# An Antibody Fv on the Surface of Mycothiol Acetyltransferase

The target is mycothiol acetyltransferase from Actinomycetes.

Target sequence: MRAGIVVESSPVLDLGEVTALYRAVGWTAYADDVATLEAALAGSSRVVAARRDGRLVGLARVISDGATICYLQDVLVHPDAQRAGVGRALVLSALEPYAAVRQKVLLTDDEPGQRAFYESLGYRETRDHDAGSLRAFVRFDS

Starting design, heavy and light chains, each numbered sequentially from its first residue: VH: EVQLQESGAELMKPGASVKISCKATGYTIEYSEMEWIKQRPGHSLEWIGEIDALRNKTYYNEKVKGKVTFTADASSNTAYMQLSSLTSEDSAVYYCARGFDFFAYWGQGTTLTVSS VL: DIELTQSPATLSVTPGDSVSLSCRASQSVDQYLHWYQQKSHESPRLLIKYASDRESGIPSRFSGSGSGTDFTLSINSVETEDFGVYFCQQGDELPLTFGGGTKLDIK

Here is the predicted structure of the unmutated complex.
């Protein structure tokens, strides 16, 4: 008997299974440095997971002060368990305690469908917000 | 690019054993499940079982219990299926495939012929 | 074991026709029903996952619908490359099982 895909709002995570998930989705920079991945999970304000018959197949995490800003990070779904609505369920679960936090922020790549996905969750690209008056700045240190 | 490359066709006598390999490229076999599927000529597909190398678990279709053994070798990124005590009913094409529920990637198939 | 019954066994059509292929499960499989195409001497090709989610690279003329026990694969305006055998497969319960297939032939 196989369990369906279930989102867990208070998961117990093993680093081995988390590393395997990051590698399966191709996010090798995190997976190649397990100590950094562990620190990232421990430093996140909230981590939610999705499981299929006991296998970890999805994850989302949030960094927030609980009051003013909520940063959505690392929304991932195992390619062999991708089902319409799983990514959405992960994000909704991850954001659930932060409904009163006004500023919601994320970064994503330009892969097809990312814009439509996050727009369906109420996000807007910064150029579309408030007559294009908003800007975002990023820096990636090597 | 994910690819599954199976070993070549086999001609075997009844009572023998055979080991079919499935080499994966483009991903590490420990991070997905490997499925094995049988297809007799002109027939549908029959799931044989799966191996989850990360969790060190194998699941076999009850109909093939005792006939089939799955193994995996992380160093060569290769999964194996051994069939024993071969009969003419084992003559088929055998596929490896990657997936949990659905199978997006398939090997090219290994034709096994068991002939007296 | 969950039995999947596909109908019809063979369907003969002219290119340009629209068709529906049926798959019925002996018990509910929720949305865990997937569709494959197999051409002569080839491996199966995933078309639809989770009843209705079209796999990347699959033409939009293919669509899936249904849930529970009754599922349909629809091909809108069949093209010559669509001829072959179509299988449904359930992923809800071990052992995983396949339907008997529907052969799509040119009329």
């Amino acid at each position: 008997m196989r369990a369906g895909i279930v989102v867990e709002s208070s998961p117990v995570l093993d680093l081995g299974e988390v590393t395997a998930l990051y590698r399966a989705v191709g996010w090798t920079a995190y997976a190649d440095d397990v100590a950094t991945l562990e620190a990232a999970l421990a430093g996140s304000s909230r981590v939610v997971a999705a499981r299929r018959d006991g296998r970890l197949v999805g994850l989302a995490r949030v960094i927030s002060d609980g009051a003013t800003i909520c940063y959505l990070q690392d929304v991932l779904v195992h390619p062999d368990a991708q089902r319409a609505g799983v990514g959405r369920a992960l994000v909704l679960s991850a954001l659930e305690p932060y409904a009163a936090v006004r500023q919601k922020v994320l970064l994503t790549d330009d892969e097809p469908g990312q814009r439509a996905f996050y727009e369906s969750l109420g996000y807007r690209e910064t150029r579309d917000h408030d007559a294009g008056s908003l800007r975002a700045f990023v820096r990636f240190d090597s | 690019e994910v690819q599954l490359q199976e070993s070549g066709a086999e001609l075997m006598k009844p009572g023998a054993s055979v080991k079919i390999s499935c080499k994966a490229t483009g991903y590490t076999i420990e991070y997905s499940e490997m499925e094995w599927i049988k297809q007799r000529p002109g027939h549908s597909l029959e799931w044989i079982g799966e191996i989850d190398a990360l969790r060190n678990k194998t699941y076999y279709n009850e109909k093939v219990k005792g006939k089939v053994t799955f193994t995996a070798d992380a160093s060569s990124n290769t999964a194996y299926m051994q069939l024993s005590s071969l009969t003419s009913e084992d003559s088929a094409v055998y596929y490896c495939a990657r997936g949990f529920d659905f199978f997006a990637y398939w090997g090219q198939g290994t034709t096994l012929t068991v002939s007296s | 074991d969950i039995e999947l019954t596909q109908s019809p066994a063979t369907l003969s059509v002219t290119p340009g026709d629209s068709v529906s292929l049926s798959c019925r499960a002996s018990q509910s499989v929720d949305q865990y029903l997937h569709w494959y195409q197999q051409k002569s001497h080839e491996s199966p090709r995933l078309l639809i996952k989770y009843a209705s989610d079209r796999e990347s690279g699959i033409p939009s003329r293919f669509s899936g619908s249904g849930s529970g026990t009754d599922f349909t694969l629809s091909i809108n305006s069949v093209e010559t490359e669509d001829f072959g055998v179509y299988f449904c497969q359930q992923g809800d319960e071990l052992p995983l099982t396949f339907g008997g297939g529907t052969k799509l032939d040119i009329k």

All structures and outcomes described here are computed predictions; none has been measured in an experiment.

## Heavy-chain p.Phe102Gly

Heavy-chain p.Phe102Gly, in CDR-H3, is predicted to be severely damaging, and the starting design remains the working design. Before the mutation, the Phe102 side chain packs against target Asp80. Glycine has no side chain to replace it, and the model offers no reliable placement for the mutant, so its new contacts cannot be read. The loss of a large aromatic surface beside Asp80 is a likely contributor.

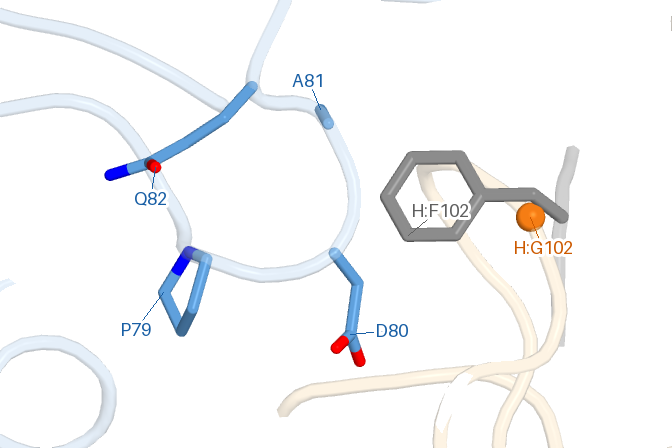
Heavy-chain p.Phe102Gly laid onto the earlier design's pose, with the old side chain in gray, the new residue in orange and target Pro79, Asp80, Ala81 and Gln82 in blue. In every panel, a dashed line is a polar contact in that particular model; the text counts only contacts that most of the models share.

## Light-chain p.Tyr32Trp + p.Asp53Phe

The double mutant light-chain p.Tyr32Trp + p.Asp53Phe is predicted to be tolerated, with no clear gain, so neither mutation is kept. In CDR-L1, Tyr32 hydrogen-bonds to the backbone of target Ile5 and to target Arg83; Trp32 instead packs on target Met1 and Arg2. In CDR-L2, the Asp53 side chain hydrogen-bonds to the backbone of target Ala84, whereas Phe53 packs on target Arg83. Aromatic packing probably offsets the lost polar contacts, although the pair does not show how each mutation behaves alone.

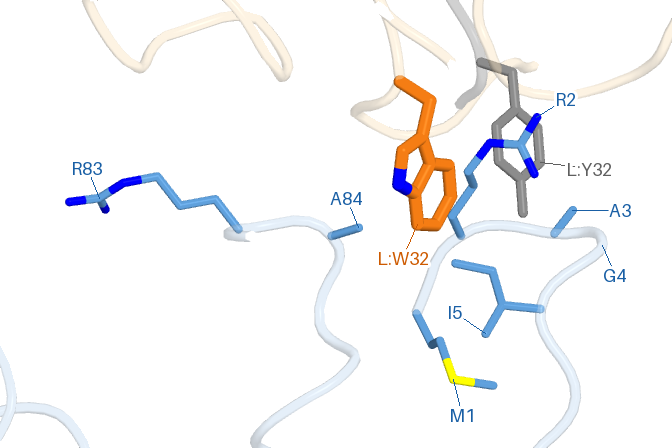
Light-chain p.Tyr32Trp beside target Met1, Arg2, Ala3, Gly4, Ile5, Arg83 and Ala84.

## Heavy-chain p.Asp52Gly

With heavy-chain p.Asp52Gly, in CDR-H2, predicted affinity falls sharply, and the working design is unchanged. Asp52 forms a salt bridge with target Arg55. Glycine can supply neither the negative charge nor any side-chain packing, which plausibly leaves this arginine poorly satisfied. The mutant's own arrangement at the interface is too uncertain to describe.

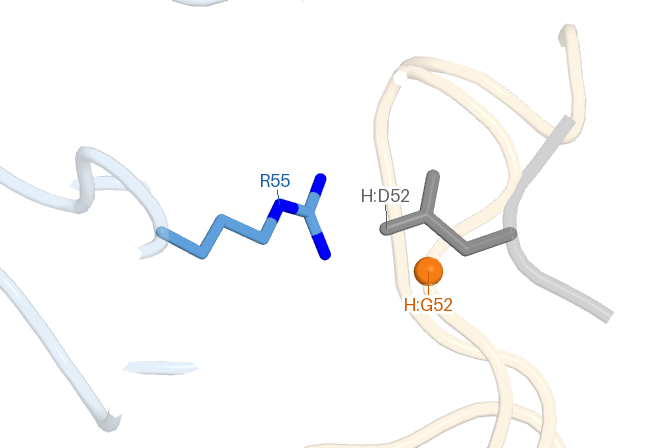
Heavy-chain p.Asp52Gly facing target Arg55.

## Heavy-chain p.Asp101Val

Heavy-chain p.Asp101Val, in CDR-H3, is predicted to weaken binding greatly and is not carried forward. In the working design, Asp101 makes a salt bridge with target Arg52. Valine is uncharged and cannot maintain that pairing, the most likely reason for the decline. Here too the model settles on no dependable position for the mutant, so any replacement contacts remain unknown.

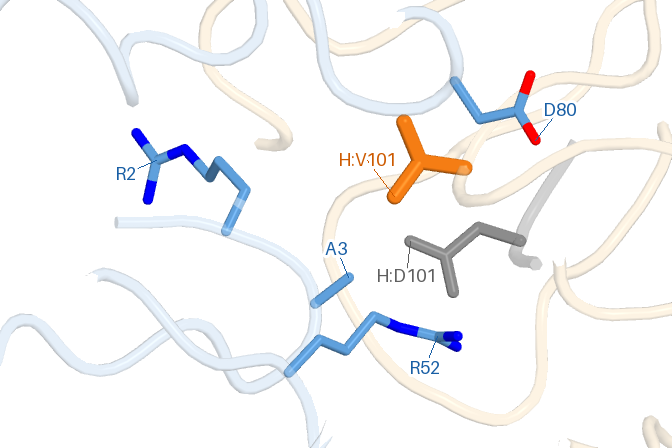
Heavy-chain p.Asp101Val near target Arg2, Ala3, Arg52 and Asp80.

## Heavy-chain p.Glu33Pro

Heavy-chain p.Glu33Pro, in CDR-H1, is predicted to be advantageous, and the mutant becomes the working design. Glu33 makes only marginal contact with target Arg2 and Arg55, while Pro33 packs on Arg55. Nearby, heavy-chain Phe100 gains packing on target Arg2 but loses it on His78 and Ala81, and light-chain Tyr32 now packs on target Arg52. The added packing at position 33 may help, but with so many neighboring contacts shifting, the cause is not settled.

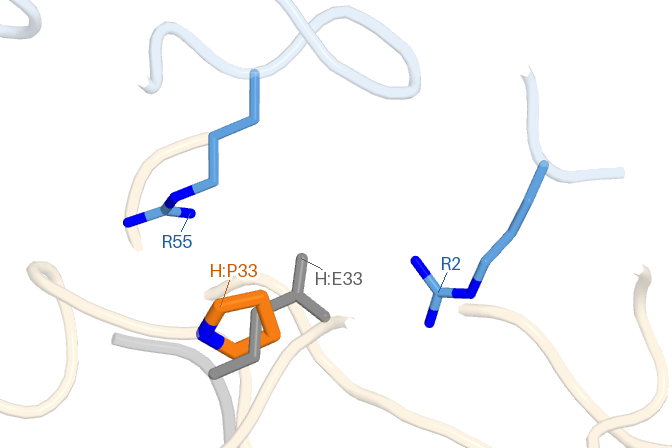
Heavy-chain p.Glu33Pro beside target Arg2 and Arg55.

## Heavy-chain p.Leu54Asp

Heavy-chain p.Leu54Asp, in CDR-H2, is expected to hurt, and the working design keeps its leucine. Leu54 packs on target Ala20 and Arg55. Asp54 only grazes target Glu17 and Arg55, so a nonpolar contact gives way to a small charged residue near an acidic one, a plausible source of the loss. Heavy-chain Glu30 also loses its backbone hydrogen bond to target Arg55, and Phe100 trades packing on Arg2 for packing on Ala81.

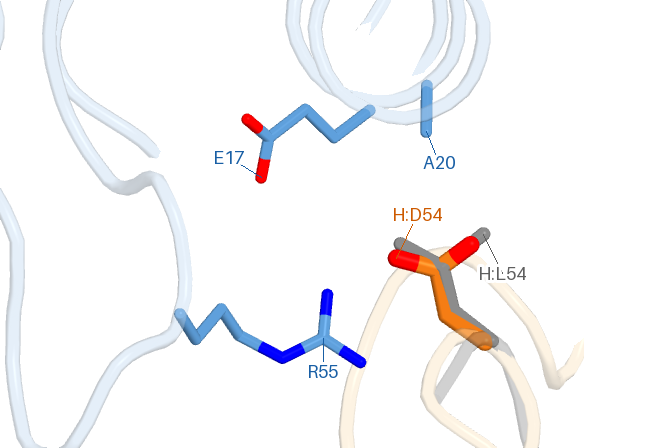
Heavy-chain p.Leu54Asp among target Glu17, Ala20 and Arg55.

## Heavy-chain p.Thr28Asp + light-chain p.Tyr32Asp

The double mutant heavy-chain p.Thr28Asp + light-chain p.Tyr32Asp leaves predicted affinity about level, and neither mutation is adopted. Heavy-chain residue 28, in CDR-H1, has no steady target contact before or after. In CDR-L1, Tyr32 packs on and hydrogen-bonds to target Arg52 and Arg83; Asp32 replaces this with a salt bridge to Arg52. A charge pair may compensate for the lost aromatic contacts. Light-chain Gly91 also gains a backbone hydrogen bond to target Arg2.

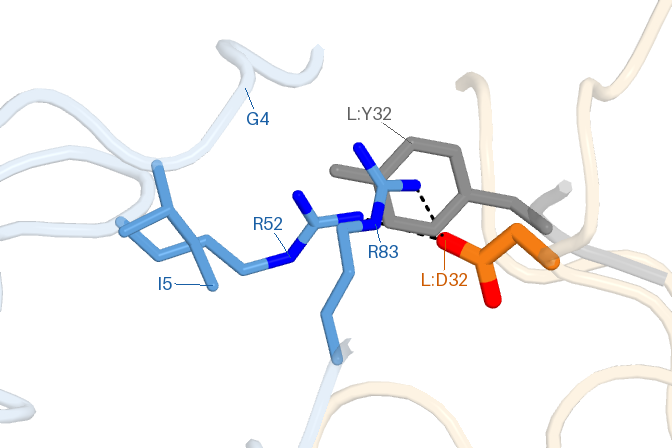
Light-chain p.Tyr32Asp beside target Gly4, Ile5, Arg52 and Arg83.

## Heavy-chain p.Phe102Ser

Heavy-chain p.Phe102Ser, in CDR-H3, is predicted to be damaging, so phenylalanine stays. Phe102 packs on target Asp80; Ser102 has no steady target contact. Serine is probably too small to fill the aromatic ring's place. The change extends to heavy-chain Arg55, which loses its hydrogen bond to the backbone of target Asp53 and its packing on Gly54, and to Phe100, which leaves target Arg2 and packs on Ala81.

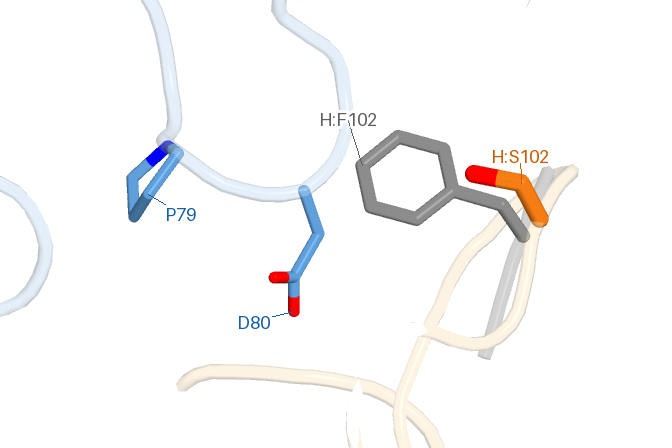
Heavy-chain p.Phe102Ser near target Pro79 and Asp80.

## Light-chain p.Leu94Tyr

Light-chain p.Leu94Tyr, in CDR-L3, is predicted to strengthen binding and joins heavy-chain Pro33 in the working design. Leu94 packs on target Arg2. Tyr94 preserves that packing and adds a hydrogen bond to target Asp53, a combination that suits a side chain both aromatic and polar and may explain the gain. Light-chain Gly91 and Leu96 also gain contacts with Arg2, while heavy-chain Glu50 gives up its salt bridge there.

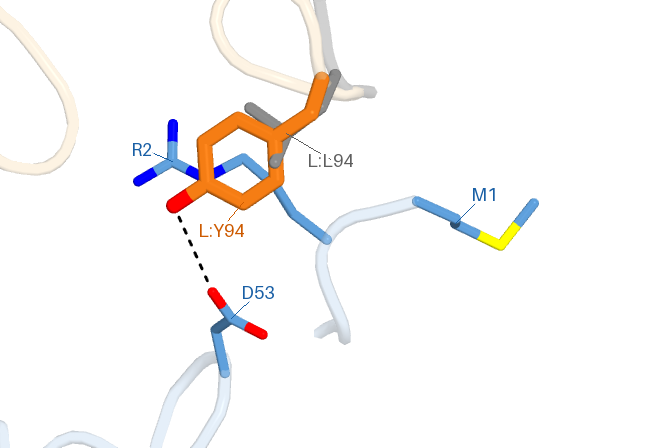
Light-chain p.Leu94Tyr beside target Met1, Arg2 and Asp53.

## Heavy-chain p.Tyr31Asp + p.Pro33Glu

With heavy-chain p.Tyr31Asp + p.Pro33Glu, both in CDR-H1, predicted affinity rises, and both mutations enter the working design, restoring the original Glu33. Asp31 retains the packing of Tyr31 on target Ala20, Arg23 and Ala24, along with its backbone hydrogen bonds to Arg55 and His78, and adds a salt bridge with Arg23. Pro33 packs on target Arg55; Glu33 makes only slight contact with Arg2 and Arg55. The new charge pair at Arg23 is a reasonable explanation, but the two mutations are not separated.

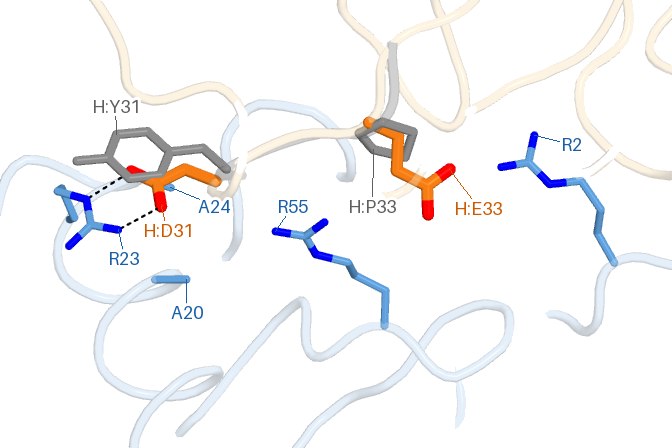
Heavy-chain p.Tyr31Asp + p.Pro33Glu among target Arg2, Ala20, Arg23, Ala24 and Arg55.

## Heavy-chain p.Arg98Thr + p.Phe102Val

The double mutant heavy-chain p.Arg98Thr + p.Phe102Val, in CDR-H3, is predicted to be severely damaging and is set aside. Arg98 forms a salt bridge with target Asp80, and Phe102 packs on the same residue. Threonine has no charge and valine no aromatic ring, so both supports at Asp80 are probably compromised. The mutant's placement is unreliable, and the pair cannot show which change costs more.

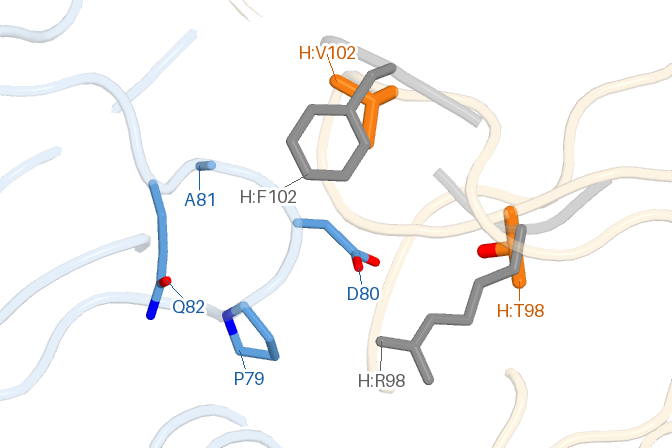
Heavy-chain p.Arg98Thr + p.Phe102Val laid onto the earlier design's pose, with target Pro79, Asp80, Ala81 and Gln82.

## Heavy-chain p.Asp31Pro + p.Phe102Leu

Heavy-chain p.Asp31Pro + p.Phe102Leu is expected to hurt badly, and the working design retains both original residues. Asp31, in CDR-H1, pairs with target Arg23 and packs on Ala20, Arg23 and Ala24; Phe102, in CDR-H3, packs on target Asp80. Proline cannot supply the negative charge and leucine is not aromatic, so either change could contribute. No trustworthy contacts are available for the mutant.

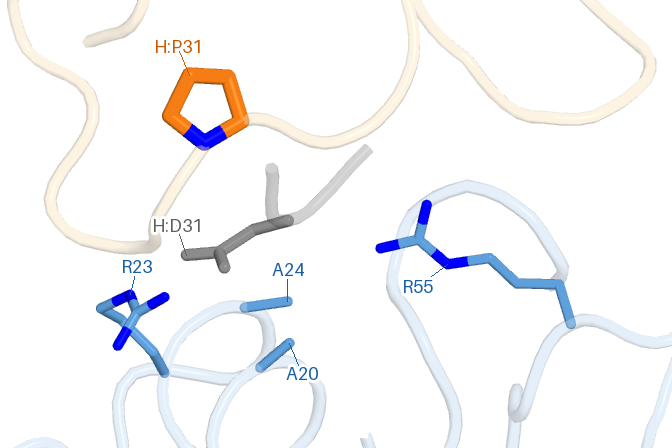
Heavy-chain p.Asp31Pro + p.Phe102Leu laid onto the earlier design's pose, showing position 31 with target Ala20, Arg23, Ala24 and Arg55.

## Heavy-chain p.Asp52Ile + light-chain p.Gly91Thr

The double mutant heavy-chain p.Asp52Ile + light-chain p.Gly91Thr is predicted to be tolerated, without displacing the working design. In CDR-H2, Ile52 loses the salt bridge with target Arg55 but still packs on it. Heavy-chain Glu33 and Glu50 form salt bridges with that arginine instead, which may make up for the missing charge. In CDR-L3, Thr91 keeps Gly91's backbone hydrogen bond to target Arg52 and gains one to Arg2.

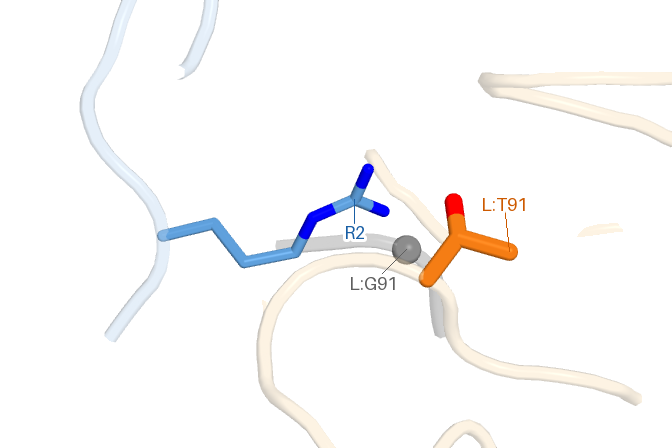
Light-chain p.Gly91Thr beside target Arg2.

## Heavy-chain p.Ser32Asn + light-chain p.Tyr32Trp

Heavy-chain p.Ser32Asn + light-chain p.Tyr32Trp produces no meaningful change in predicted affinity, and the working design stands. In CDR-H1, Asn32 maintains Ser32's hydrogen bond to target Asp80, as another small polar residue might. In CDR-L1, Tyr32 packs on target Arg52 and Arg83, while Trp32 packs on Ala3 and Arg83. Heavy-chain Glu33 and Glu35 gain salt bridges with target arginines, but Asp31 loses its packing on Ala20.

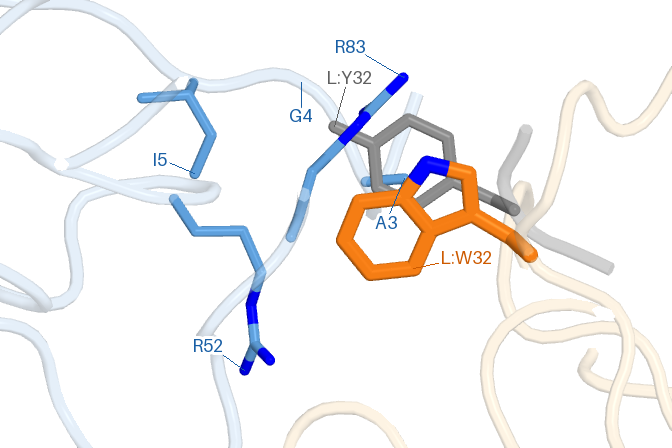
Light-chain p.Tyr32Trp near target Ala3, Gly4, Ile5, Arg52 and Arg83.

## Heavy-chain p.Asp31Ser + light-chain p.Tyr32Arg

The double mutant heavy-chain p.Asp31Ser + light-chain p.Tyr32Arg is predicted to weaken binding severely, and neither mutation is retained. Ser31 keeps the backbone hydrogen bonds to target Arg55 and His78 but loses the salt bridge with Arg23 and packs only on Ala24. Light-chain Arg32 abandons Tyr32's packing on target Arg52 and Arg83 and sits near Arg83 with the same charge. Lost attraction and new repulsion may both matter; their shares are unknown.

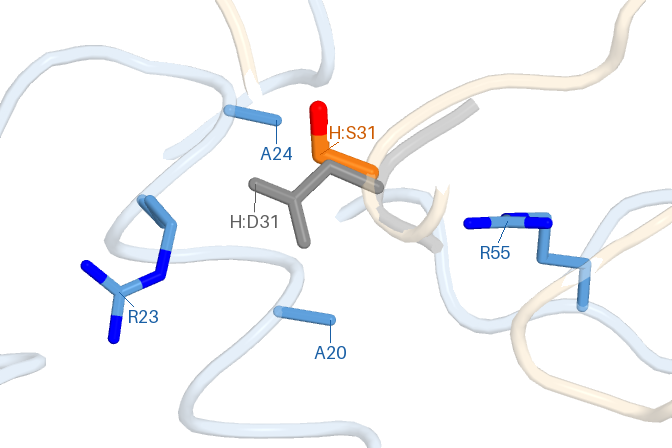
Heavy-chain p.Asp31Ser beside target Ala20, Arg23, Ala24 and Arg55.

## The final design

The best design carries heavy-chain p.Tyr31Asp + light-chain p.Leu94Tyr relative to the start, with Glu33 restored. Its predicted affinity is far higher than that of the starting design.

Final design, heavy and light chains: VH: EVQLQESGAELMKPGASVKISCKATGYTIEDSEMEWIKQRPGHSLEWIGEIDALRNKTYYNEKVKGKVTFTADASSNTAYMQLSSLTSEDSAVYYCARGFDFFAYWGQGTTLTVSS VL: DIELTQSPATLSVTPGDSVSLSCRASQSVDQYLHWYQQKSHESPRLLIKYASDRESGIPSRFSGSGSGTDFTLSINSVETEDFGVYFCQQGDEYPLTFGGGTKLDIK

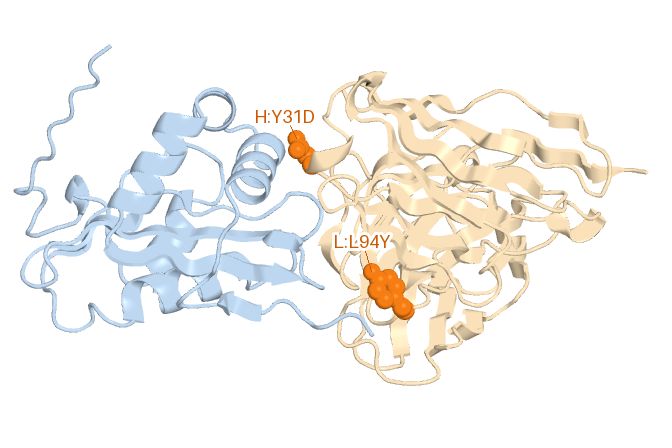
The whole final complex, with the target in pale blue, the binder in pale orange and the side chains that differ from the start as orange spheres.

## What this target wants from a binder

The predictions favor acidic side chains facing the target's arginines. Heavy-chain Asp101 opposite Arg52 is the clearest case, since valine alone is severely damaging. Asp52 suits Arg55, but isoleucine is tolerated alongside light-chain p.Gly91Thr, so glycine is the replacement to avoid. Asp31 opposite Arg23 looks favorable, though every mutant at that position also changes another residue.

Around target Asp80, the predictions favor a large aromatic at heavy-chain position 102: glycine and serine each hurt alone, and valine and leucine appear only in failing pairs. Arg98 offers a matching positive charge there, but its replacement is untested alone. Leu54 favors nonpolar packing over aspartate.

On the light chain, Tyr94 combines packing on Arg2 with a hydrogen bond to Asp53. Position 32 accepts tryptophan or aspartate within tolerated pairs; arginine, close to target Arg83, is best avoided, though its effect is not isolated. Heavy-chain position 33 gives no firm rule: proline helps in the starting design, yet glutamate returns in a pair that improves further.